The target is a GntR family transcriptional regulator from Eubacteriales.

Target sequence: MAFEEGVSIYLQVARMVEDDILAGRLGAEDPVPSTNAFARHFNINPATVAKGFALLVDEGIIYKRRGLGMFVTPQGREIVRGKRRRTFFETRIPALCAEARALGVEPAQFAAAVRNCMEQNGGEKI

Starting nanobody sequence, numbered sequentially along the chain: QVKLEESGGGLVQAGGSLRLSCAASGRTDSIFYMGWFRQTPGKERELVAAIFLESGSTHYADSVKGRFTISRDNAKSTVYLQMNSLKPEDTAVYYCAARLFFTPFQYWGPGTQVTVSS

Modelled complex:
Amino acid sequence: MAFEEGVSIYLQVARMVEDDILAGRLGAEDPVPSTNAFARHFNINPATVAKGFALLVDEGIIYKRRGLGMFVTPQGREIVRGKRRRTFFETRIPALCAEARALGVEPAQFAAAVRNCMEQNGGEKI
Amino acid sequence: QVKLEESGGGLVQAGGSLRLSCAASGRTDSIFYMGWFRQTPGKERELVAAIFLESGSTHYADSVKGRFTISRDNAKSTVYLQMNSLKPEDTAVYYCAARLFFTPFQYWGPGTQVTVSS
Repeated sequence: MAFEEGVSIYLQVARMVEDDILAGRLGAEDPVPSTNAFARHFNINPATVAKGFALLVDEGIIYKRRGLGMFVTPQGREIVRGKRRRTFFETRIPALCAEARALGVEPAQFAAAVRNCMEQNGGEKI
Repeated sequence: QVKLEESGGGLVQAGGSLRLSCAASGRTDSIFYMGWFRQTPGKERELVAAIFLESGSTHYADSVKGRFTISRDNAKSTVYLQMNSLKPEDTAVYYCAARLFFTPFQYWGPGTQVTVSS
């Protein structure tokens, strides 16, 4: 996995952890990889990883157990979900709408395409 | 890439014990956790036990708690599943699994048969 240009690496570190939590691959009280293990795997500065982890601690998503490393808080997934939903509706959707307008996509056509996409994938689960 | 090889399966009477081993090779320094899943015909694979290699934290399915113990030897990149007090319902193909940091998929071994006779 490569880091994106134009985004601070420590923010991307935090996002990777959040993605695992949101997807359920890391659950409440699960350990997070240590800063050194993370840094070795991605060949980046451990201080940069620590900065990313510090953001997650400040937000209450992970917490430190002295001498044992970092762990996901019981409320971590809900915090991540709330934060990602706000970004989705406040940033991602407006940006997508601006692009759709620039391409001349009619609102009804756009809405139908979104609905079809969501219903098609939802039909494969429960 | 990671390659997994299981060993230790076989036939055992109810109440008996078996020990499974799973050796990992390749990029083993990137493995986040290893564990064991099992599958009976017509059913999905279910988690049996997992261990986070760095912390030593473990997870067990409720059906095996108190009977099975997962352990690790990080120097050999190997995990073990000690299965005690075996029951006929433990009969399954047991698969070793490993997941690397922040990947959405797991690596799987070829599986080893465990058969517990009454």

All structures and effects on binding are computed predictions, not measurements.

## Variant 1: F102K

In the binder's CDR3 loop, F102 lies against target M16, V17, D20, P33, F38 and F42. F102K, placed in the starting sequence, shifts predicted binding very unfavorably. No reliable complex is modelled, probably because this mostly nonpolar patch accommodates a charge poorly. The starting design remains the parent sequence, which is replaced only when a variant improves on it.

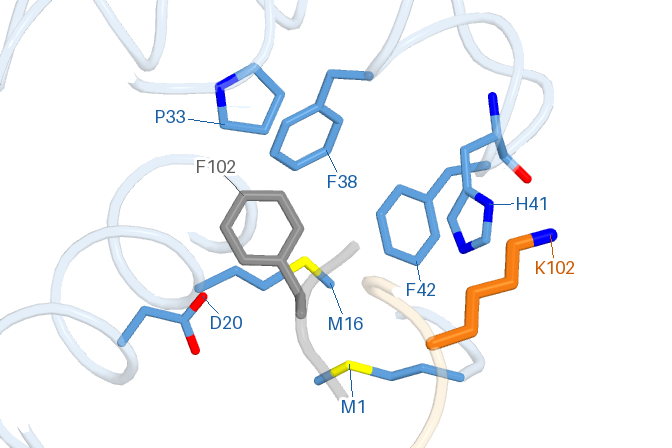
F102K overlaid on the parent pose near target M16, D20, P33, F38 and F42, with the old side chain gray, the new one orange and target residues blue. Each close-up shows one of several predicted models, with close polar atoms joined by dashes; the text counts only contacts that most of the models share.

## Variant 2: P104F

Binder P104, also in CDR3, only grazes target R25. Once P104F is made, the predicted interaction is severely undermined. The new contacts are uncertain; proline may shape the loop, or the ring may lack room. Proline is kept.

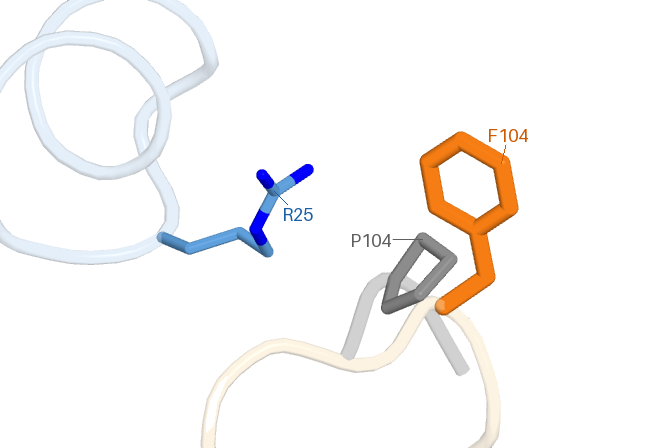
P104F beside target R25.

## Variant 3: S55D

The binder's S55, in CDR2, rests on target P31. If the binder takes on S55D, its engagement will likely be greatly impaired. Its placement becomes unclear, possibly because a carboxylate is costly to desolvate against proline. Serine stays.

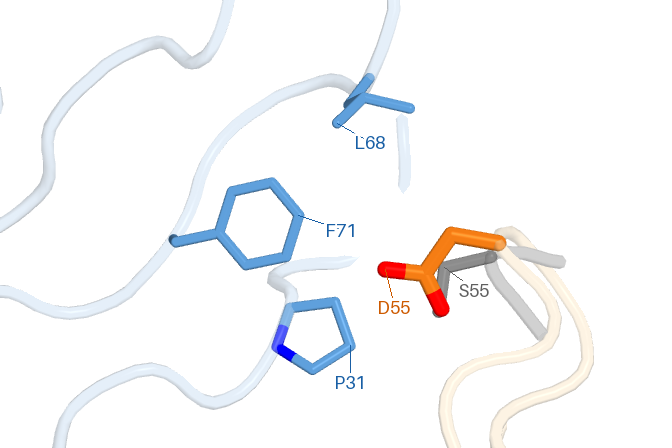
S55D overlaid on the parent pose, with target P31, L68 and F71.

## Variant 4: E54V

Binder E54, in CDR2, touches target S34 and hydrogen bonds to its backbone and side chain. The predicted outcome of E54V is a large loss of affinity. No dependable pose emerges, and valine's inability to form these bonds is a plausible cause. The change is dropped.

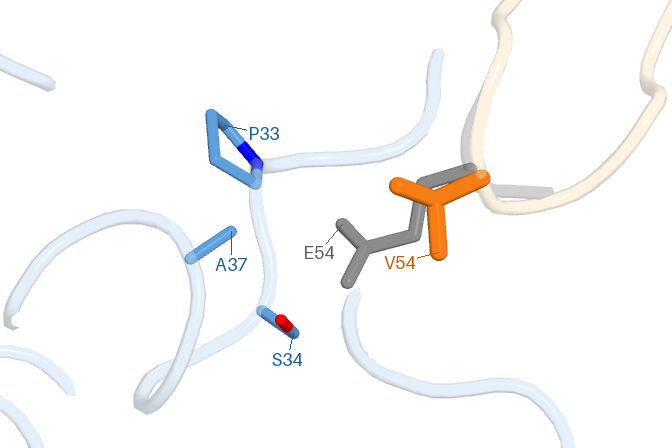
E54V overlaid on the parent pose, with target P33, S34 and A37.

## Variant 5: F32V

In the binder's CDR1, F32 contacts target L26 and P33. As a variant of the parent sequence, F32V is a weaker predicted binder and is set aside. Its contacts are unresolved, but valine may be too short to span both residues.

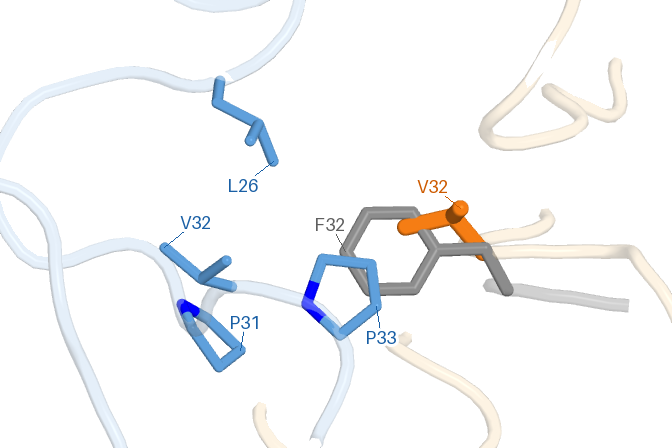
F32V with target L26, P31, V32 and P33.

## Variant 6: F101W

Binder F101, in CDR3, sits against target P33, A37 and H41. Placed in the parent sequence, F101W shifts predicted binding sharply for the worse. The binder has no well-defined position, perhaps because the larger indole crowds this site. The parent is retained.

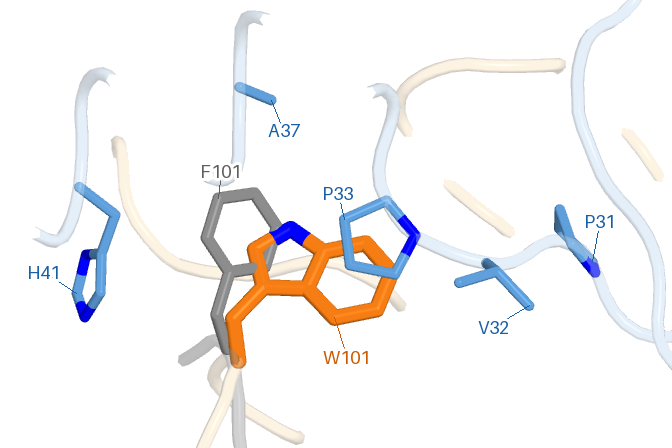
F101W with target P33, A37 and H41.

## Variant 7: R99W

The binder's R99, in CDR3, forms a salt bridge with target D20 and lies against target R25 despite their like charges. Once R99W is made, the modelled interaction is greatly weakened. The pose is uncertain, but losing the salt bridge probably outweighs any relief of repulsion. Arginine stays.

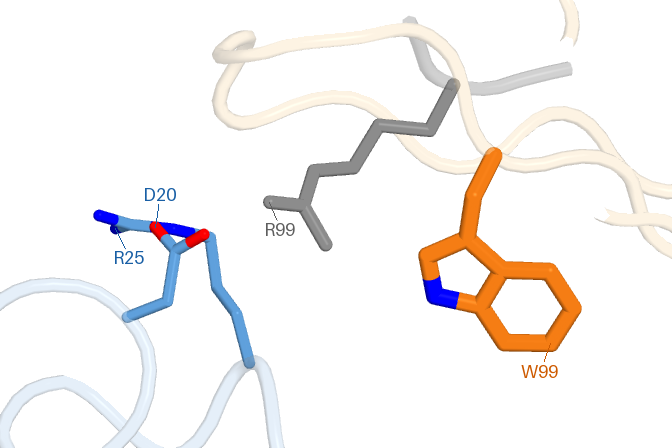
R99W with target D20 and R25.

## Variant 8: F101S

F101S replaces the binder ring that touches target P33, A37 and H41 with a small polar group. With this change, engagement will likely be severely impaired. No convincing complex results, suggesting that the site needs nonpolar coverage. The change is discarded.

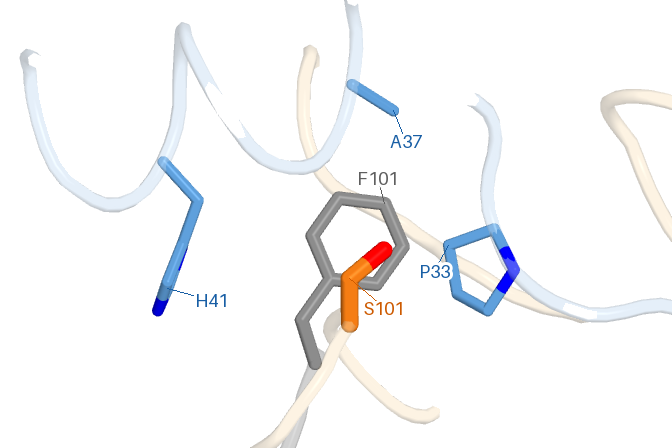
F101S with target P33, A37 and H41.

## Variant 9: S55W

S55W enlarges the binder residue resting on target P31. The predicted outcome is a loss of affinity, so serine is kept. Tryptophan cannot be placed reliably; together with S55D, this suggests a preference for a small, neutral side chain.

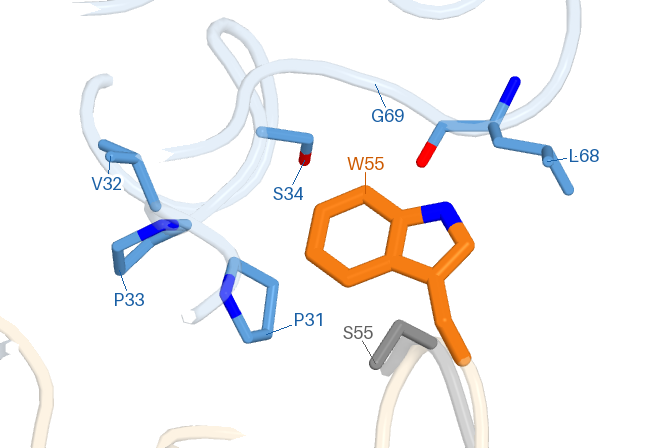
S55W with target P31, S34, L68 and G69.

## Variant 10: F102I

F102I puts a branched aliphatic group where the binder's ring meets the patch around target M16, V17, F38 and F42. This variant is predicted to bind more weakly than the parent sequence and is dropped. Its geometry is unsettled, but hydrophobicity alone appears insufficient without the ring's size and shape.

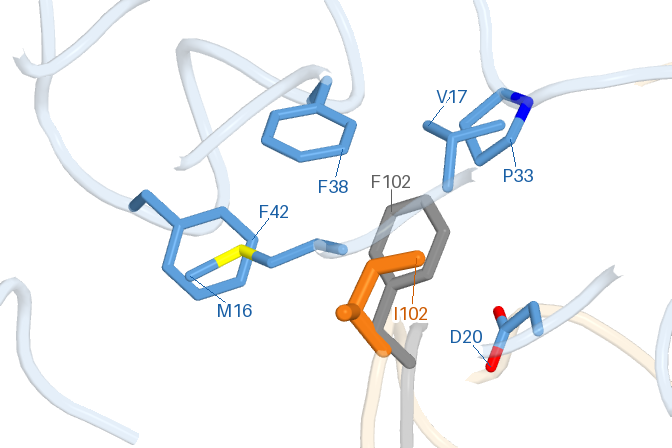
F102I with target M16, V17, D20, P33, F38 and F42.

## Variant 11: R99E

R99E reverses the binder charge that pairs with target D20 beside target R25. In the parent sequence, it shifts computed binding very unfavorably. No clear pose is obtained; repulsion from target D20 may exceed any attraction to R25. The parent stands.

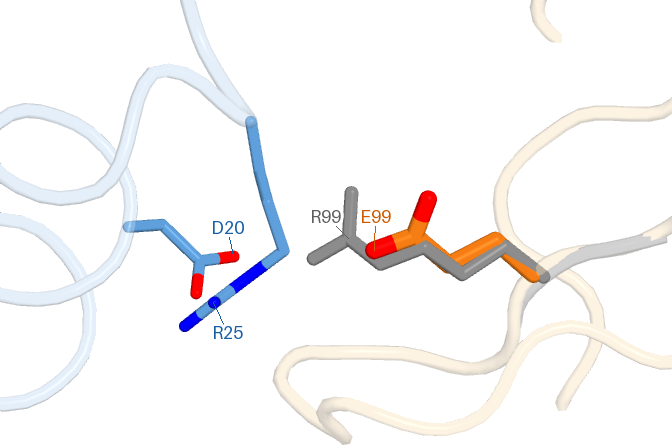
R99E with target D20 and R25.

## Variant 12: F101L

F101L substitutes leucine at the binder's contact with target P33, A37 and H41. Once it is made, the predicted interaction is weakened, and the change is not kept. The contacts are indeterminate, though a shorter, branched chain may follow this surface less well.

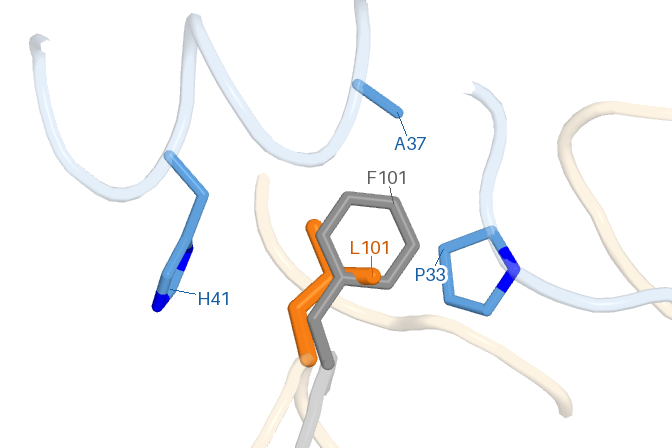
F101L with target P33, A37 and H41.

## Variant 13: S30K

Binder S30, in CDR1, hydrogen bonds to target H41. If the binder takes on S30K, its engagement will likely be impaired. The modelled arrangement is unreliable, but a long, charged side chain may fit poorly where the short hydroxyl sits. Serine remains.

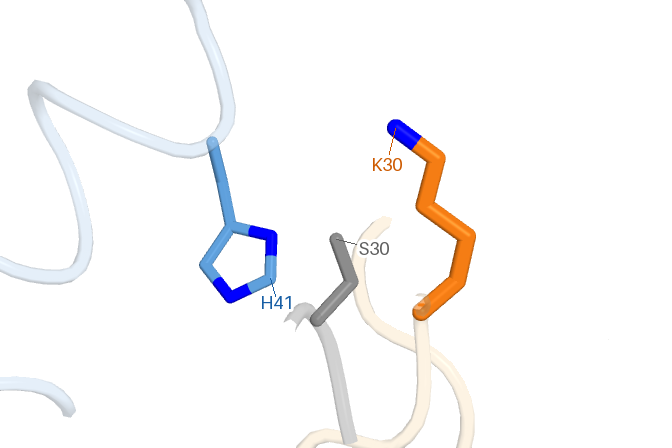
S30K beside target H41.

## Variant 14: R99K

R99K conserves the binder's positive charge next to target D20 and R25. The predicted outcome is reduced affinity, leaving the parent sequence unchanged. No trustworthy pose is found, but arginine's reach and guanidinium geometry seem to matter beyond charge.

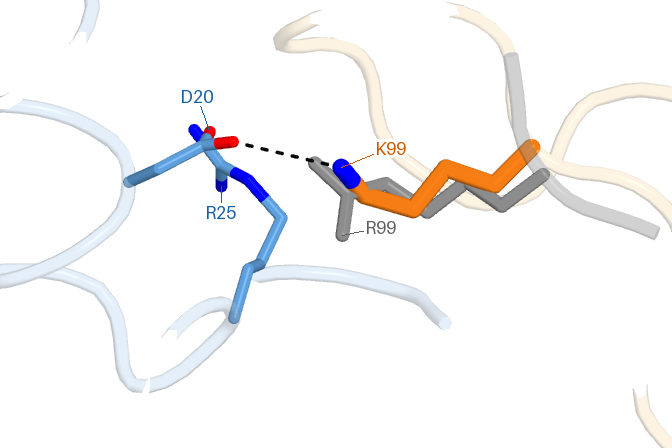
R99K with target D20 and R25.

## Variant 15: F32I

F32I places isoleucine where the binder's ring touches target L26 and P33. The variant is a much weaker predicted binder than the parent sequence and is discarded. Its binding mode is undefined. Both changes here suggest that a flat ring fits better than a β-branched chain, although the contacts do not explain why isoleucine costs more.

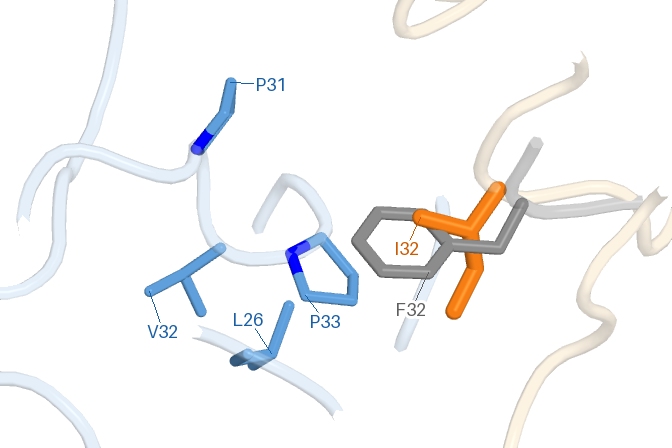
F32I with target L26, P31, V32 and P33.

## Variant 16: H59R

Binder H59, in CDR2, hydrogen bonds to target D30. H59R, when placed in the parent sequence, shifts predicted binding favorably. Arginine lies against target D30 and forms a salt bridge with it, probably helped by a positive charge that histidine carries only part of the time. H59R joins the parent sequence.

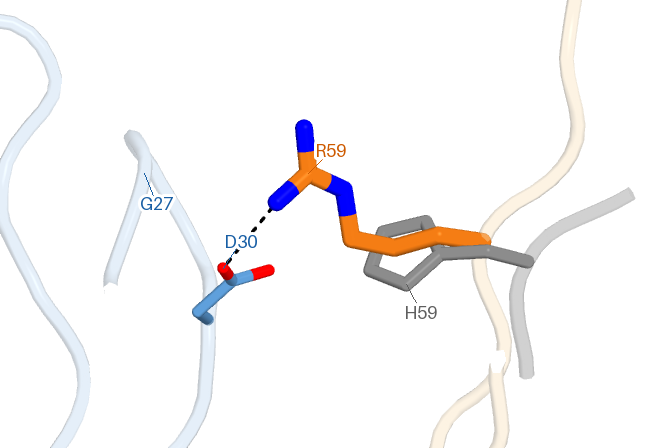
H59R with target G27 and D30.

## Variant 17: F101M

In the parent carrying H59R, binder F101 touches target P33 and H41. Once F101M is made, the predicted interaction is strengthened. Methionine keeps both contacts and also reaches target A37. Its flexible, unbranched chain may conform to this surface better than rings or leucine do, while supplying nonpolar coverage that serine lacks. F101M is carried forward.

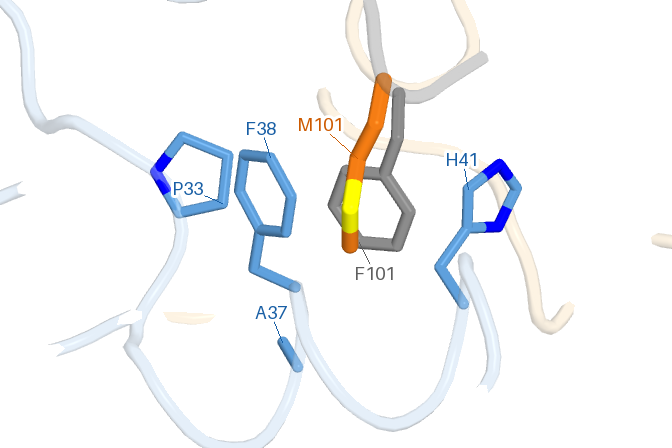
F101M with target P33, A37, F38 and H41.

## Variant 18: Y33K

Binder Y33, in CDR1, makes no consistent target contact. If the binder takes on Y33K, its engagement will likely be greatly enhanced. Lysine itself only brushes target R25, but contacts appear elsewhere: binder R99 hydrogen bonds to the backbone of target R25, binder M101 meets target F38, and binder P104 settles against target R25. The benefit therefore seems indirect, perhaps because replacing the ring lets CDR3 sit closer. Y33K is kept.

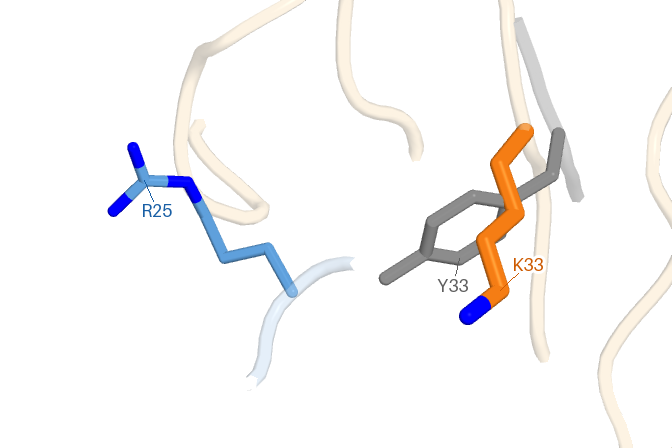
Y33K beside target R25.

## Final design and target preferences

The best design combines H59R, F101M and Y33K and is predicted to bind far better than the starting sequence.

Final sequence: QVKLEESGGGLVQAGGSLRLSCAASGRTDSIFKMGWFRQTPGKERELVAAIFLESGSTRYADSVKGRFTISRDNAKSTVYLQMNSLKPEDTAVYYCAARLMFTPFQYWGPGTQVTVSS

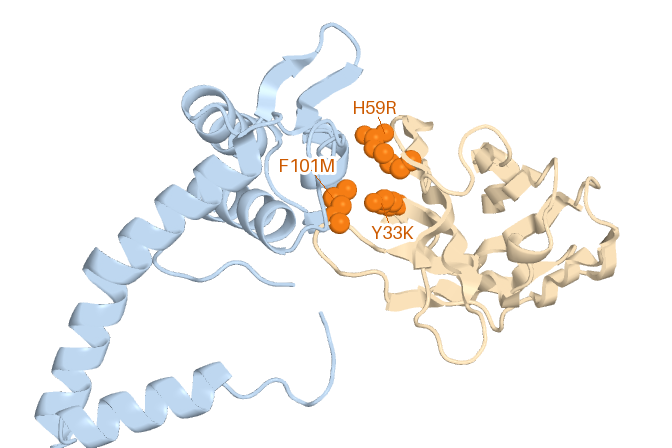
The final complex, with the target pale blue, the binder pale orange and the side chains changed by Y33K, H59R and F101M as orange spheres.

The predictions favor a nonpolar core with closely matched shapes. Binder F102 covers the patch around target M16, V17, F38 and F42, binder F32 spans target L26 and P33, and flexible binder M101 follows target P33, A37, F38, H41 and F42. The branched aliphatic replacements tried are disfavored at all three positions, as are lysine at 102 and tryptophan or serine at 101.

Around this core, the predictions favor arginine opposite the target's acids. Binder R99 pairs with target D20, where lysine, glutamate and tryptophan all fall short. Binder R59 pairs with target D30 and, in the final model, hydrogen bonds to the backbone of target E29. Binder E54 supplies hydrogen bonds to target S34 that valine cannot.

Binder F52, S55 and S57 cover target P31; of these, only 55 is varied, and there serine is preferred to aspartate or tryptophan. Peripheral binder positions also matter. The predictions favor proline over phenylalanine at 104, and serine over lysine at 30, although the S30 hydrogen bond is absent from the final interface. At 33 they favor lysine over tyrosine, apparently for its effect on the contacts made by CDR3.